The target is a right-handed beta helix domain-containing protein: MTITRPGAVIENVIINGTLSVKAANVTIKNCIIQNFGWWGIEGEGAANLRIENCDIIGPGAKAASNSAILGSGTFVGNDIRGVTIGIQTTDGASTIRDNYIHDLASGVADPHYDGITVLGRQNQVVIEHNTISVPNDHGTAAVFIKNDFGPIDDVVVRNNLMYGDPSYAMYVAAITPNGTITNVVIENNYIERGAYGYIAVENSKPIIRNNVEWNNHVDPIPYPR

The starting binder is a nanobody, numbered sequentially along its chain: QVQLVESGGGLVQPGGRLRLSCAASGFTFGGYIMQWYRQSPGTERELVAAISPLGKIKDYGDSVKGRFTISRDNAKTTVYLEMNSLKPEDTATYYCSARFGFDEYWGRGTQVTVSS

Co-folded model of the target and the binder:
């Protein structure tokens, strides 16, 4: 299904297959998106995209690596499962709030198991009050901030629950020559330790404060070395 | 097995045009950022162009802006570089690269020579 009408509202429907958004100011709400291949919602380049209270259900263990949402915008209150990557945001601003990302796909040939990724060329990204589970064997992260596509500035990750057994619950990794990662704040999250630690930091200087161990809600997490 | 195979390089006169192709296999192509890099002897490898997973967002090195165009065809798992108004300083080996976080794949490169 392809949306080409600016300001369109898609609501209260079941969509079988990929939903491609090719217009500004589109709202998708109270929908079920299912039976898609690589992408649930293709929203790259769609200005002011809103995705609210949707169930986005990936094909599960039969899928190649895929993502429920690709794009920038406001993504609120969604239930996302059966994909390898929950939400991929790139280029511009995003608010990612109140989502439940869980039961990621397993057994795919080229696995990237991530809750939320920030791909680069971005500013003004807020990731708050999400529940993100990555219990997958060979899982990478609940939140992966990376400069794959360009510089990143002004990212706040706050009041999230991140659990499961990925390599790290979070990465803040400037591992390419494609720009810097600056002004990242990671605060007031409940975090379960991944296989190698809580937060991996590479070539970046995030402010990390007031994050606590998920299992006891009391112990502060250690700062990355 | 991951493969990136560049083609379309060659010898061209200044002001000329070339189109490079990079055919990809062995990974989920549509999920990756695709890039072109170049390197000449005695220099560091430099980013020429990058393209987002759906091809809607493109970025270029300052030295090639306005002259080069990156594109991709996800159905054919191929990325392209259209090179116009070529200059002698564009002489280099051009490499196709695919990236998703820590996963990075490279082609073997194709030679572009801009000379009279």
């Amino acid at each position: 299904m392809t949306i080409t009408r600016p300001g369109a509202v898609i609501e209260n429907v079941i969509i079988n297959g990929t939903l491609s958004v090719k217009a500004a100011n589109v709202t998708i709400k109270n929908c079920i998106i299912q039976n898609f291949g690589w992408w649930g919602i293709e929203g790259e380049g769609a200005a002011n995209l809103r995705i609210e209270n949707c169930d986005i259900i990936g094909p599960g263990a039969k899928a190649a690596s895929n993502s429920a949402i690709l794009g920038s915008g406001t993504f609120v209150g969604n239930d996302i499962r059966g994909v390898t990557i929950g939400i991929q945001t790139t280029d511009g601003a995003s608010t990612i709030r109140d989502n439940y990302i869980h039961d990621l796909a397993s057994g795919v040939a080229d696995p990237h198991y991530d809750g939320i990724t920030v791909l680069g060329r971005q500013n003004q990204v807020v990731i708050e009050h999400n529940t993100i589970s990555v219990p997958n064997d060979h899982g990478t992260a609940a939140v992966f901030i990376k400069n794959d596509f360009g510089p990143i500035d002004d990212v706040v990750v706050r009041n999230n629950l991140m659990y499961g057994d990925p390599s790290y619950a979070m990465y803040v990794a400037a591992i390419t020559p494609n720009g810097t990662i600056t002004n990242v704040v990671i605060e007031n999250n409940y975090i379960e330790r991944g296989a190698y630690g809580y937060i991996a930091v590479e070539n970046s200087k995030p402010i990390i404060r007031n994050n606590v161990e998920w299992n006891n809600h009391v112990d502060p997490i250690p700062y990355p070395r | 097995q991951v493969q990136l195979v560049e083609s379309g390089g060659g010898l061209v006169q200044p002001g000329g045009r070339l189109r490079l192709s990079c055919a990809a296999s062995g990974f989920t192509f549509g999920g990756y950022i695709m890039q072109w890099y170049r390197q000449s002897p005695g220099t560091e490898r430099e980013l020429v162009a990058a393209i987002s997973p759906l091809g809607k967002i493109k970025d270029y090195g300052d030295s090639v802006k306005g002259r080069f165009t990156i594109s991709r065809d996800n159905a054919k798992t191929t990325v392209y570089l259209e090179m116009n108004s070529l200059k002698p300083e564009d002489t280099a080996t051009y490499y196709c690269s695919a990236r998703f976080g820590f996963d990075e794949y490279w082609g073997r490169g194709t030679q572009v020579t801009v000379s009279s």

None of these binders has been made or tested, so every structure and outcome is a prediction.

What happens with T28Q/R99N/F100T/G101L, spanning the binder's CDR1 and CDR3 loops?

Prediction: The variant ranks far worse than the starting design, which remains the incumbent. Originally, binder T28 rests against target W38 and S65, R99 against target D148 and T176, and F100 against target I85 and H112, while the G101 backbone hydrogen-bonds to target D148. The variant cannot be placed reliably, and no single substitution can be blamed.

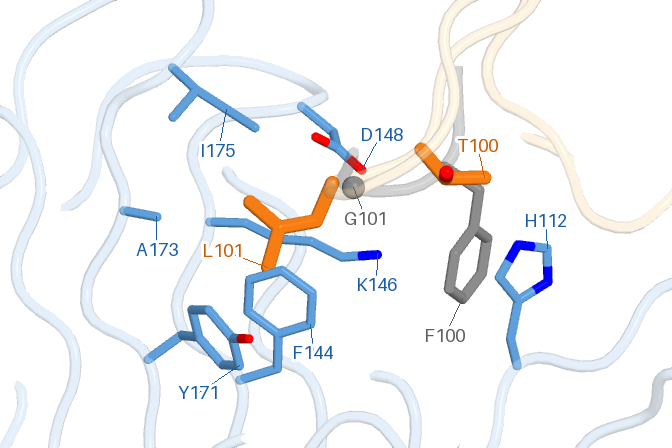
G101L and F100T overlaid on the earlier pose near target H112, K146 and D148, with old side chains gray, new ones orange and target residues blue. Each close-up shows one of several predicted models, with close polar atoms joined by dashes; the description keeps to bonds found in a majority of the models.

How does P53D in CDR2 fare?

Prediction: It ranks far worse and is dropped. The proline only grazes target W39, E44 and L70. The variant has no dependable pose, but aspartate plausibly clashes in charge with E44 and suits neither hydrophobic neighbor.

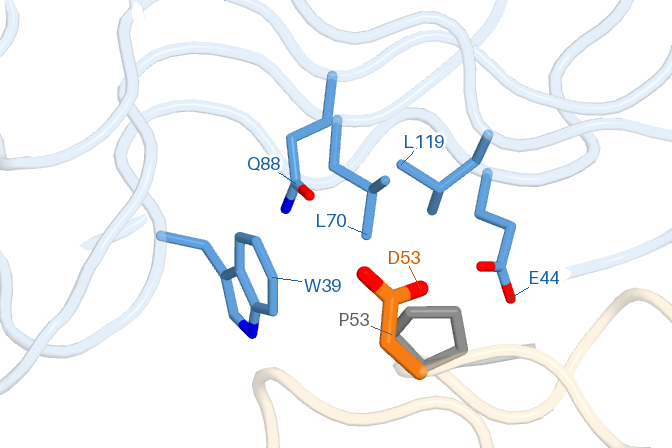
P53D overlaid on the earlier pose beside target W39, E44 and L70.

What about P53L at the same position?

Prediction: This ranks better and becomes the incumbent. Leucine settles against target W39 and L70, and its backbone hydrogen-bonds to target E44. The longer nonpolar side chain probably covers a hydrophobic patch that proline hardly reaches.

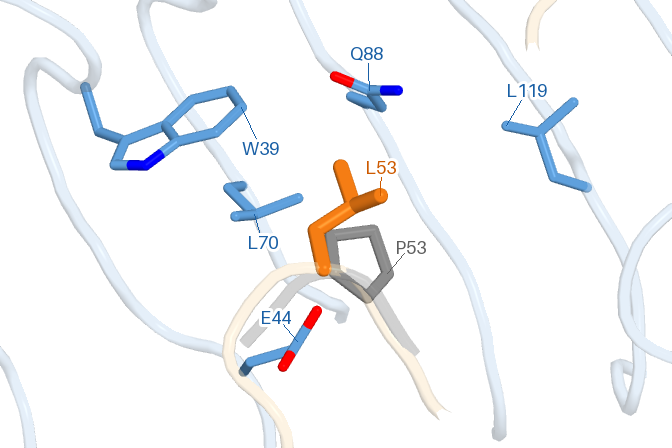
P53L beside target W39, E44 and L70.

Where does S52F/L54D/G55L/D103S land?

Prediction: It ranks far worse, leaving the incumbent in place. Binder S52 and the backbones of L54 and G55 all hydrogen-bond to target E44 in the incumbent, while CDR3's D103 bonds to target H112. Extra bulk and negative charge may disrupt the loop around E44, though there is no reliable pose to confirm this.

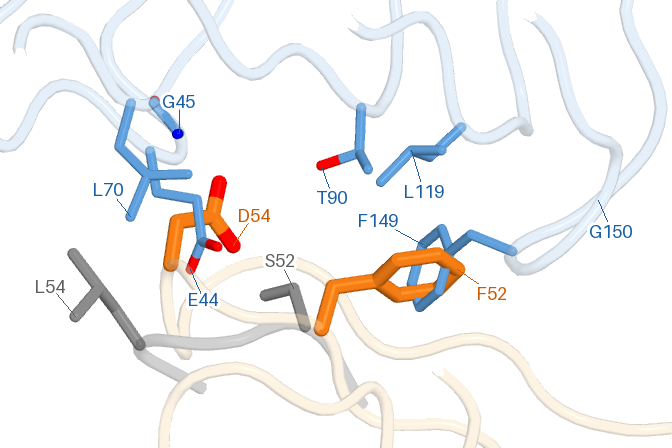
L54D and S52F overlaid on the earlier pose near target E44, L70 and F149.

What does L54A do in CDR2?

Prediction: Alanine ranks better and is kept. It gives up leucine's contact with target L70 but retains W39, E42 and the backbone bond to E44. Elsewhere, binder L53 gains target L119 and binder F29 gains target W38, while binder Y37 leaves target P177. A smaller side chain may let the surrounding loops seat more comfortably.

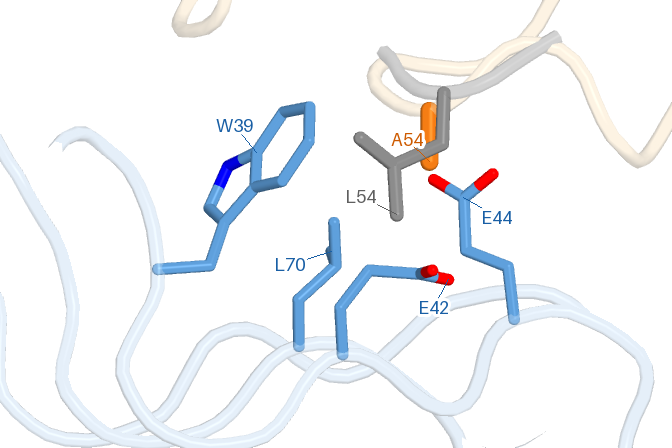
L54A with target W39, E42, E44 and L70.

How does G30E/I33L/L53R/I57T, across CDR1 and CDR2, compare?

Prediction: The combination ranks worse and is set aside. Binder E30 leans on target W38, L33 adds target L119, and R53 hydrogen-bonds to target Q88, but T57 loses target E44 and R121. Placing a charge against hydrophobic target W39 and L70 may be costly, although L53R is never tried alone.

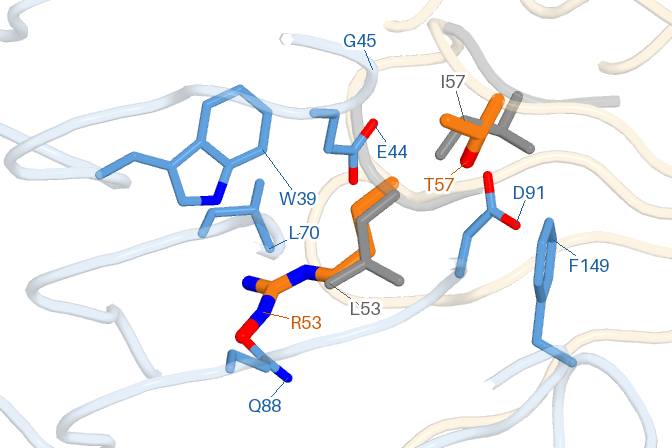
L53R and I57T among target W39, L70, Q88 and F149.

What follows from A54D/D59H/R99F/F102V in CDR2 and CDR3?

Prediction: The incumbent stays, as this variant ranks far worse. It removes binder D59's salt bridge to target R121 and the F102 ring that lies against target F144, Y171 and I175. It also puts an acid where A54 meets target E42 and E44. Repulsion is plausible, but no trustworthy pose emerges and the effects cannot be separated.

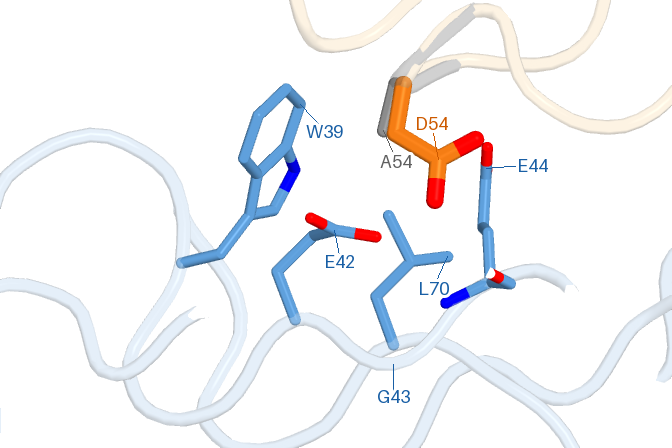
A54D overlaid on the earlier pose near target W39, E42 and E44.

What is the effect of G101R in CDR3?

Prediction: It ranks worse, so glycine stays. Arginine keeps the backbone bond to target D148 and adds a salt bridge to target D114 and hydrogen bonds to H112 and T140. However, binder F29, L53 and I57 each lose a contact. Accommodating a large side chain here may shift the rest of the interface.

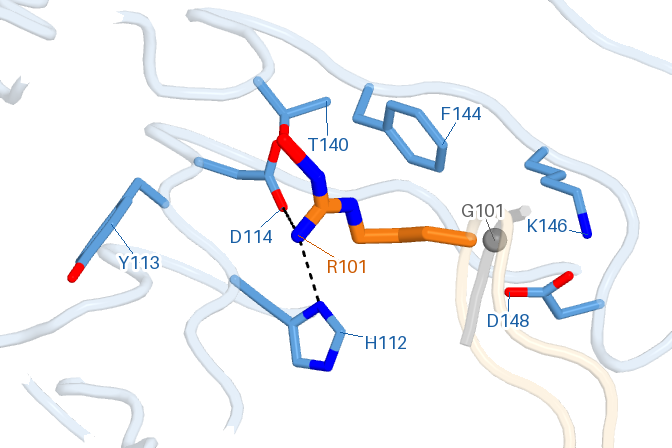
G101R with target H112, D114, T140 and D148.

How does K56S in CDR2 rank?

Prediction: About level with the incumbent, and it is not adopted. Serine loses lysine's salt bridge to target E42 and hydrogen bonds to S20 and V21, but keeps the backbone bond to E44. The lysine's extra contacts apparently contribute little overall.

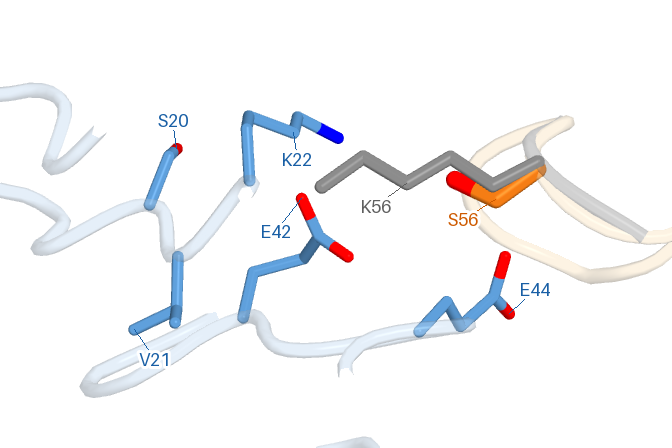
K56S near target S20, V21, E42 and E44.

And I57L, one position along?

Prediction: The ranking is essentially unchanged, as is the incumbent. Leucine still meets target D91 and F149 but leaves E44 and R121, while binder K58 gains a backbone bond to target R121. These changes may offset each other.

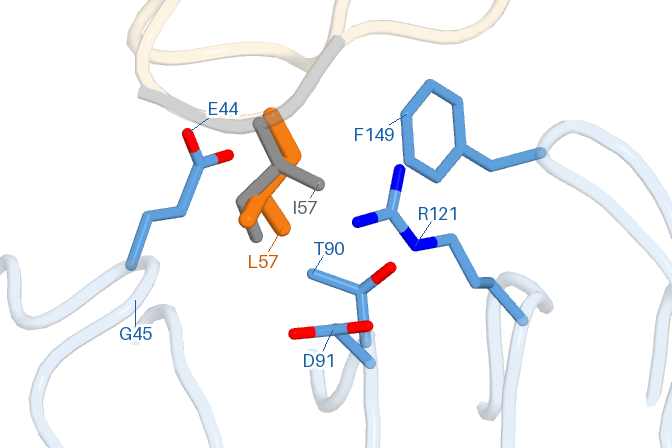
I57L beside target D91, R121 and F149.

What comes of F102Y in CDR3?

Prediction: It ranks about the same, and phenylalanine stays. Both rings lie against target F144, Y171 and I175, and tyrosine adds a hydrogen bond to target E202. That bond may only repay the cost of taking the polar groups out of water.

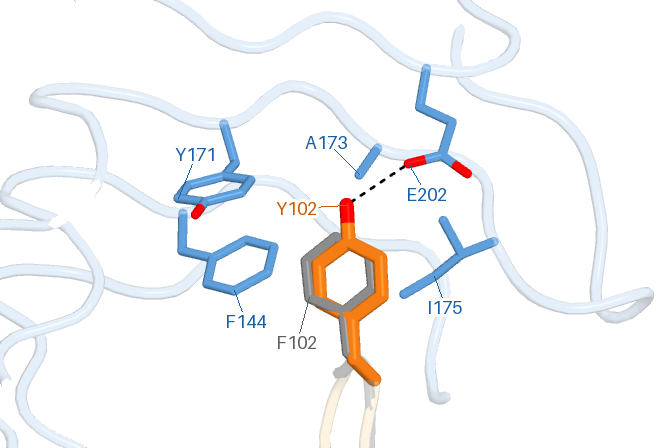
F102Y with target F144, Y171, I175 and E202.

What happens when K56S/I57L/K58T/F100Q are made together?

Prediction: The variant ranks better and takes over as the incumbent. Binder S56 adds a hydrogen bond to the backbone of target E44, L57 meets target E44, D91 and F149, and the T58 backbone bonds to target R121. Binder Q100 keeps target H112 but loses I85, and binder D59 loses its salt bridge. K56S and I57L are each neutral alone, so the gain may come from the other substitutions or from the combination.

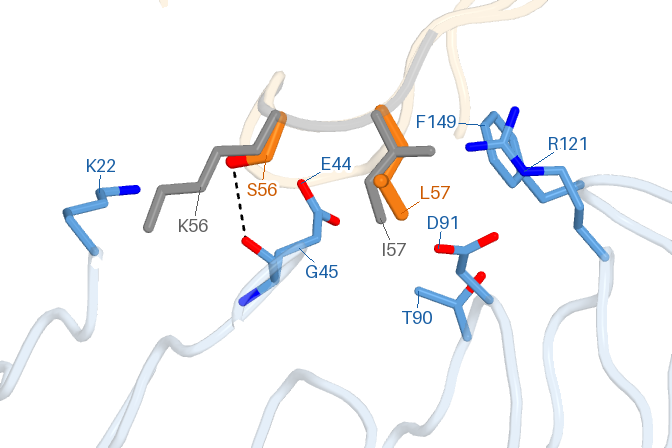
I57L and K56S near target E44, D91, R121 and F149.

How does Q100N in CDR3 compare?

Prediction: It roughly ties, so glutamine remains. The shorter amide stays against target H112 and adds hydrogen bonds to it and to target K146. The contacts do not explain why this brings no gain.

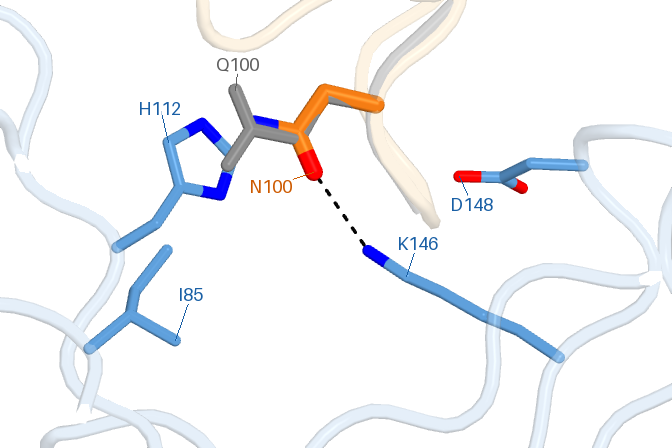
Q100N beside target H112 and K146.

What about T28S/G30P/R99S/F102L, in CDR1 and CDR3?

Prediction: There is no clear change in rank, and the incumbent holds. Binder S28 keeps the backbone bond to target D110 but leaves W38, which binder P30 now contacts. Binder S99 largely withdraws from the target, and L102 retains target F144 and Y171 while trading I175 for G139. Gains and losses may cancel.

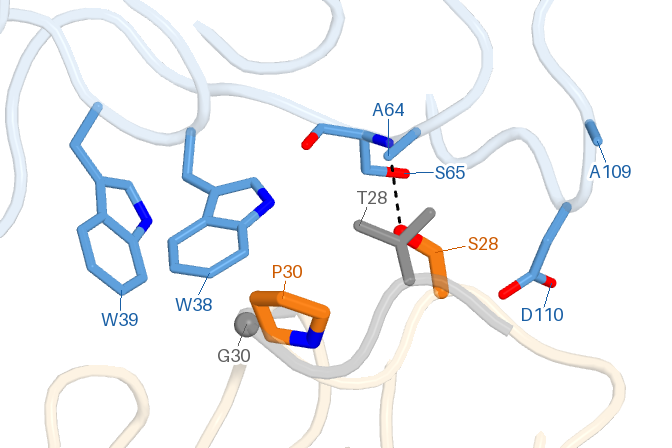
T28S and G30P near target W38, S65 and D110.

Where does S56T in CDR2 stand?

Prediction: It ranks alongside the incumbent and is not kept. Threonine preserves the binder's backbone bond to target E44 and makes a further hydrogen bond to that residue, much as serine does. Either small hydroxyl side chain seems to fit.

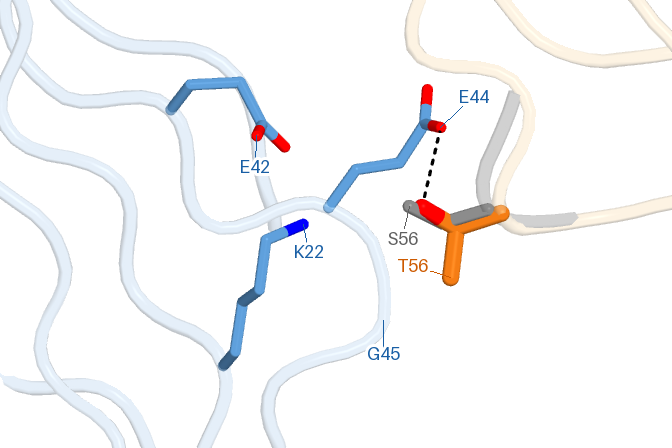
S56T with target E42, E44 and G45.

What does D59L do at the edge of CDR2?

Prediction: It ranks about the same, so aspartate stays. In this incumbent, binder D59 only brushes target R121. Leucine reaches target F149, while binder T28 loses its packing against target D110, suggesting an even trade.

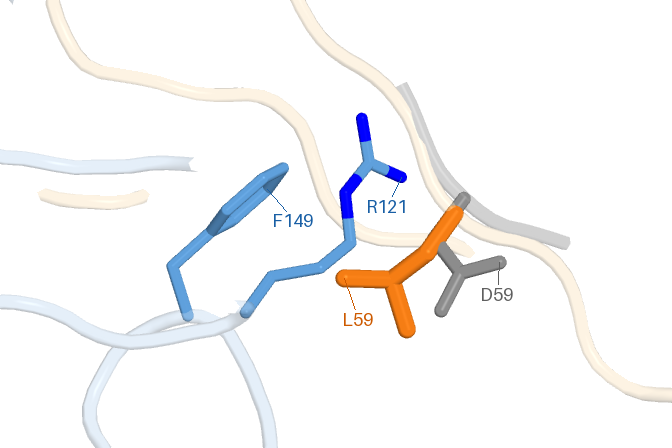
D59L near target R121 and F149.

The best design overall carries P53L/L54A/K56S/I57L/K58T/F100Q. It ranks far better than the start, and its interface is predicted with confidence.

Its sequence is: QVQLVESGGGLVQPGGRLRLSCAASGFTFGGYIMQWYRQSPGTERELVAAISLAGSLTDYGDSVKGRFTISRDNAKTTVYLEMNSLKPEDTATYYCSARQGFDEYWGRGTQVTVSS

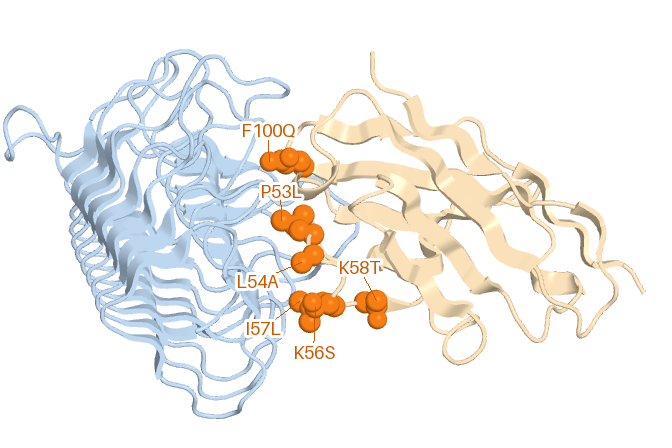
The whole final complex, with the target pale blue, the binder pale orange and side chains that differ from the start as orange spheres.

The predictions favor a CDR2 that surrounds target E44 with hydrogen bonds, from binder S52 and the backbone of positions 53 to 56. The clearest gains come from a hydrophobic leucine at binder 53, against target L70 and L119, and a small alanine at 54. Binder 56 accepts lysine, serine or threonine, and 57 accepts isoleucine or leucine against target F149. Binder T58 and Q100 are favored as part of a set with S56 and L57.

On the other loops, the favored design keeps binder T28, F29 and Y32 along target W38, D110 and H112, glycine at binder 101 beside target D148, and a sizable hydrophobic side chain at binder 102 against target F144 and Y171.

The predictions argue against aspartate at binder 53 and arginine at 101. Less directly, since the evidence comes from combined substitutions, they also disfavor arginine at 53, aspartate at 54 and added bulk at 52 and 55. Extra hydrogen bonds or salt bridges alone do not reliably improve the rank, and fitting the loop around target E44 appears to matter more.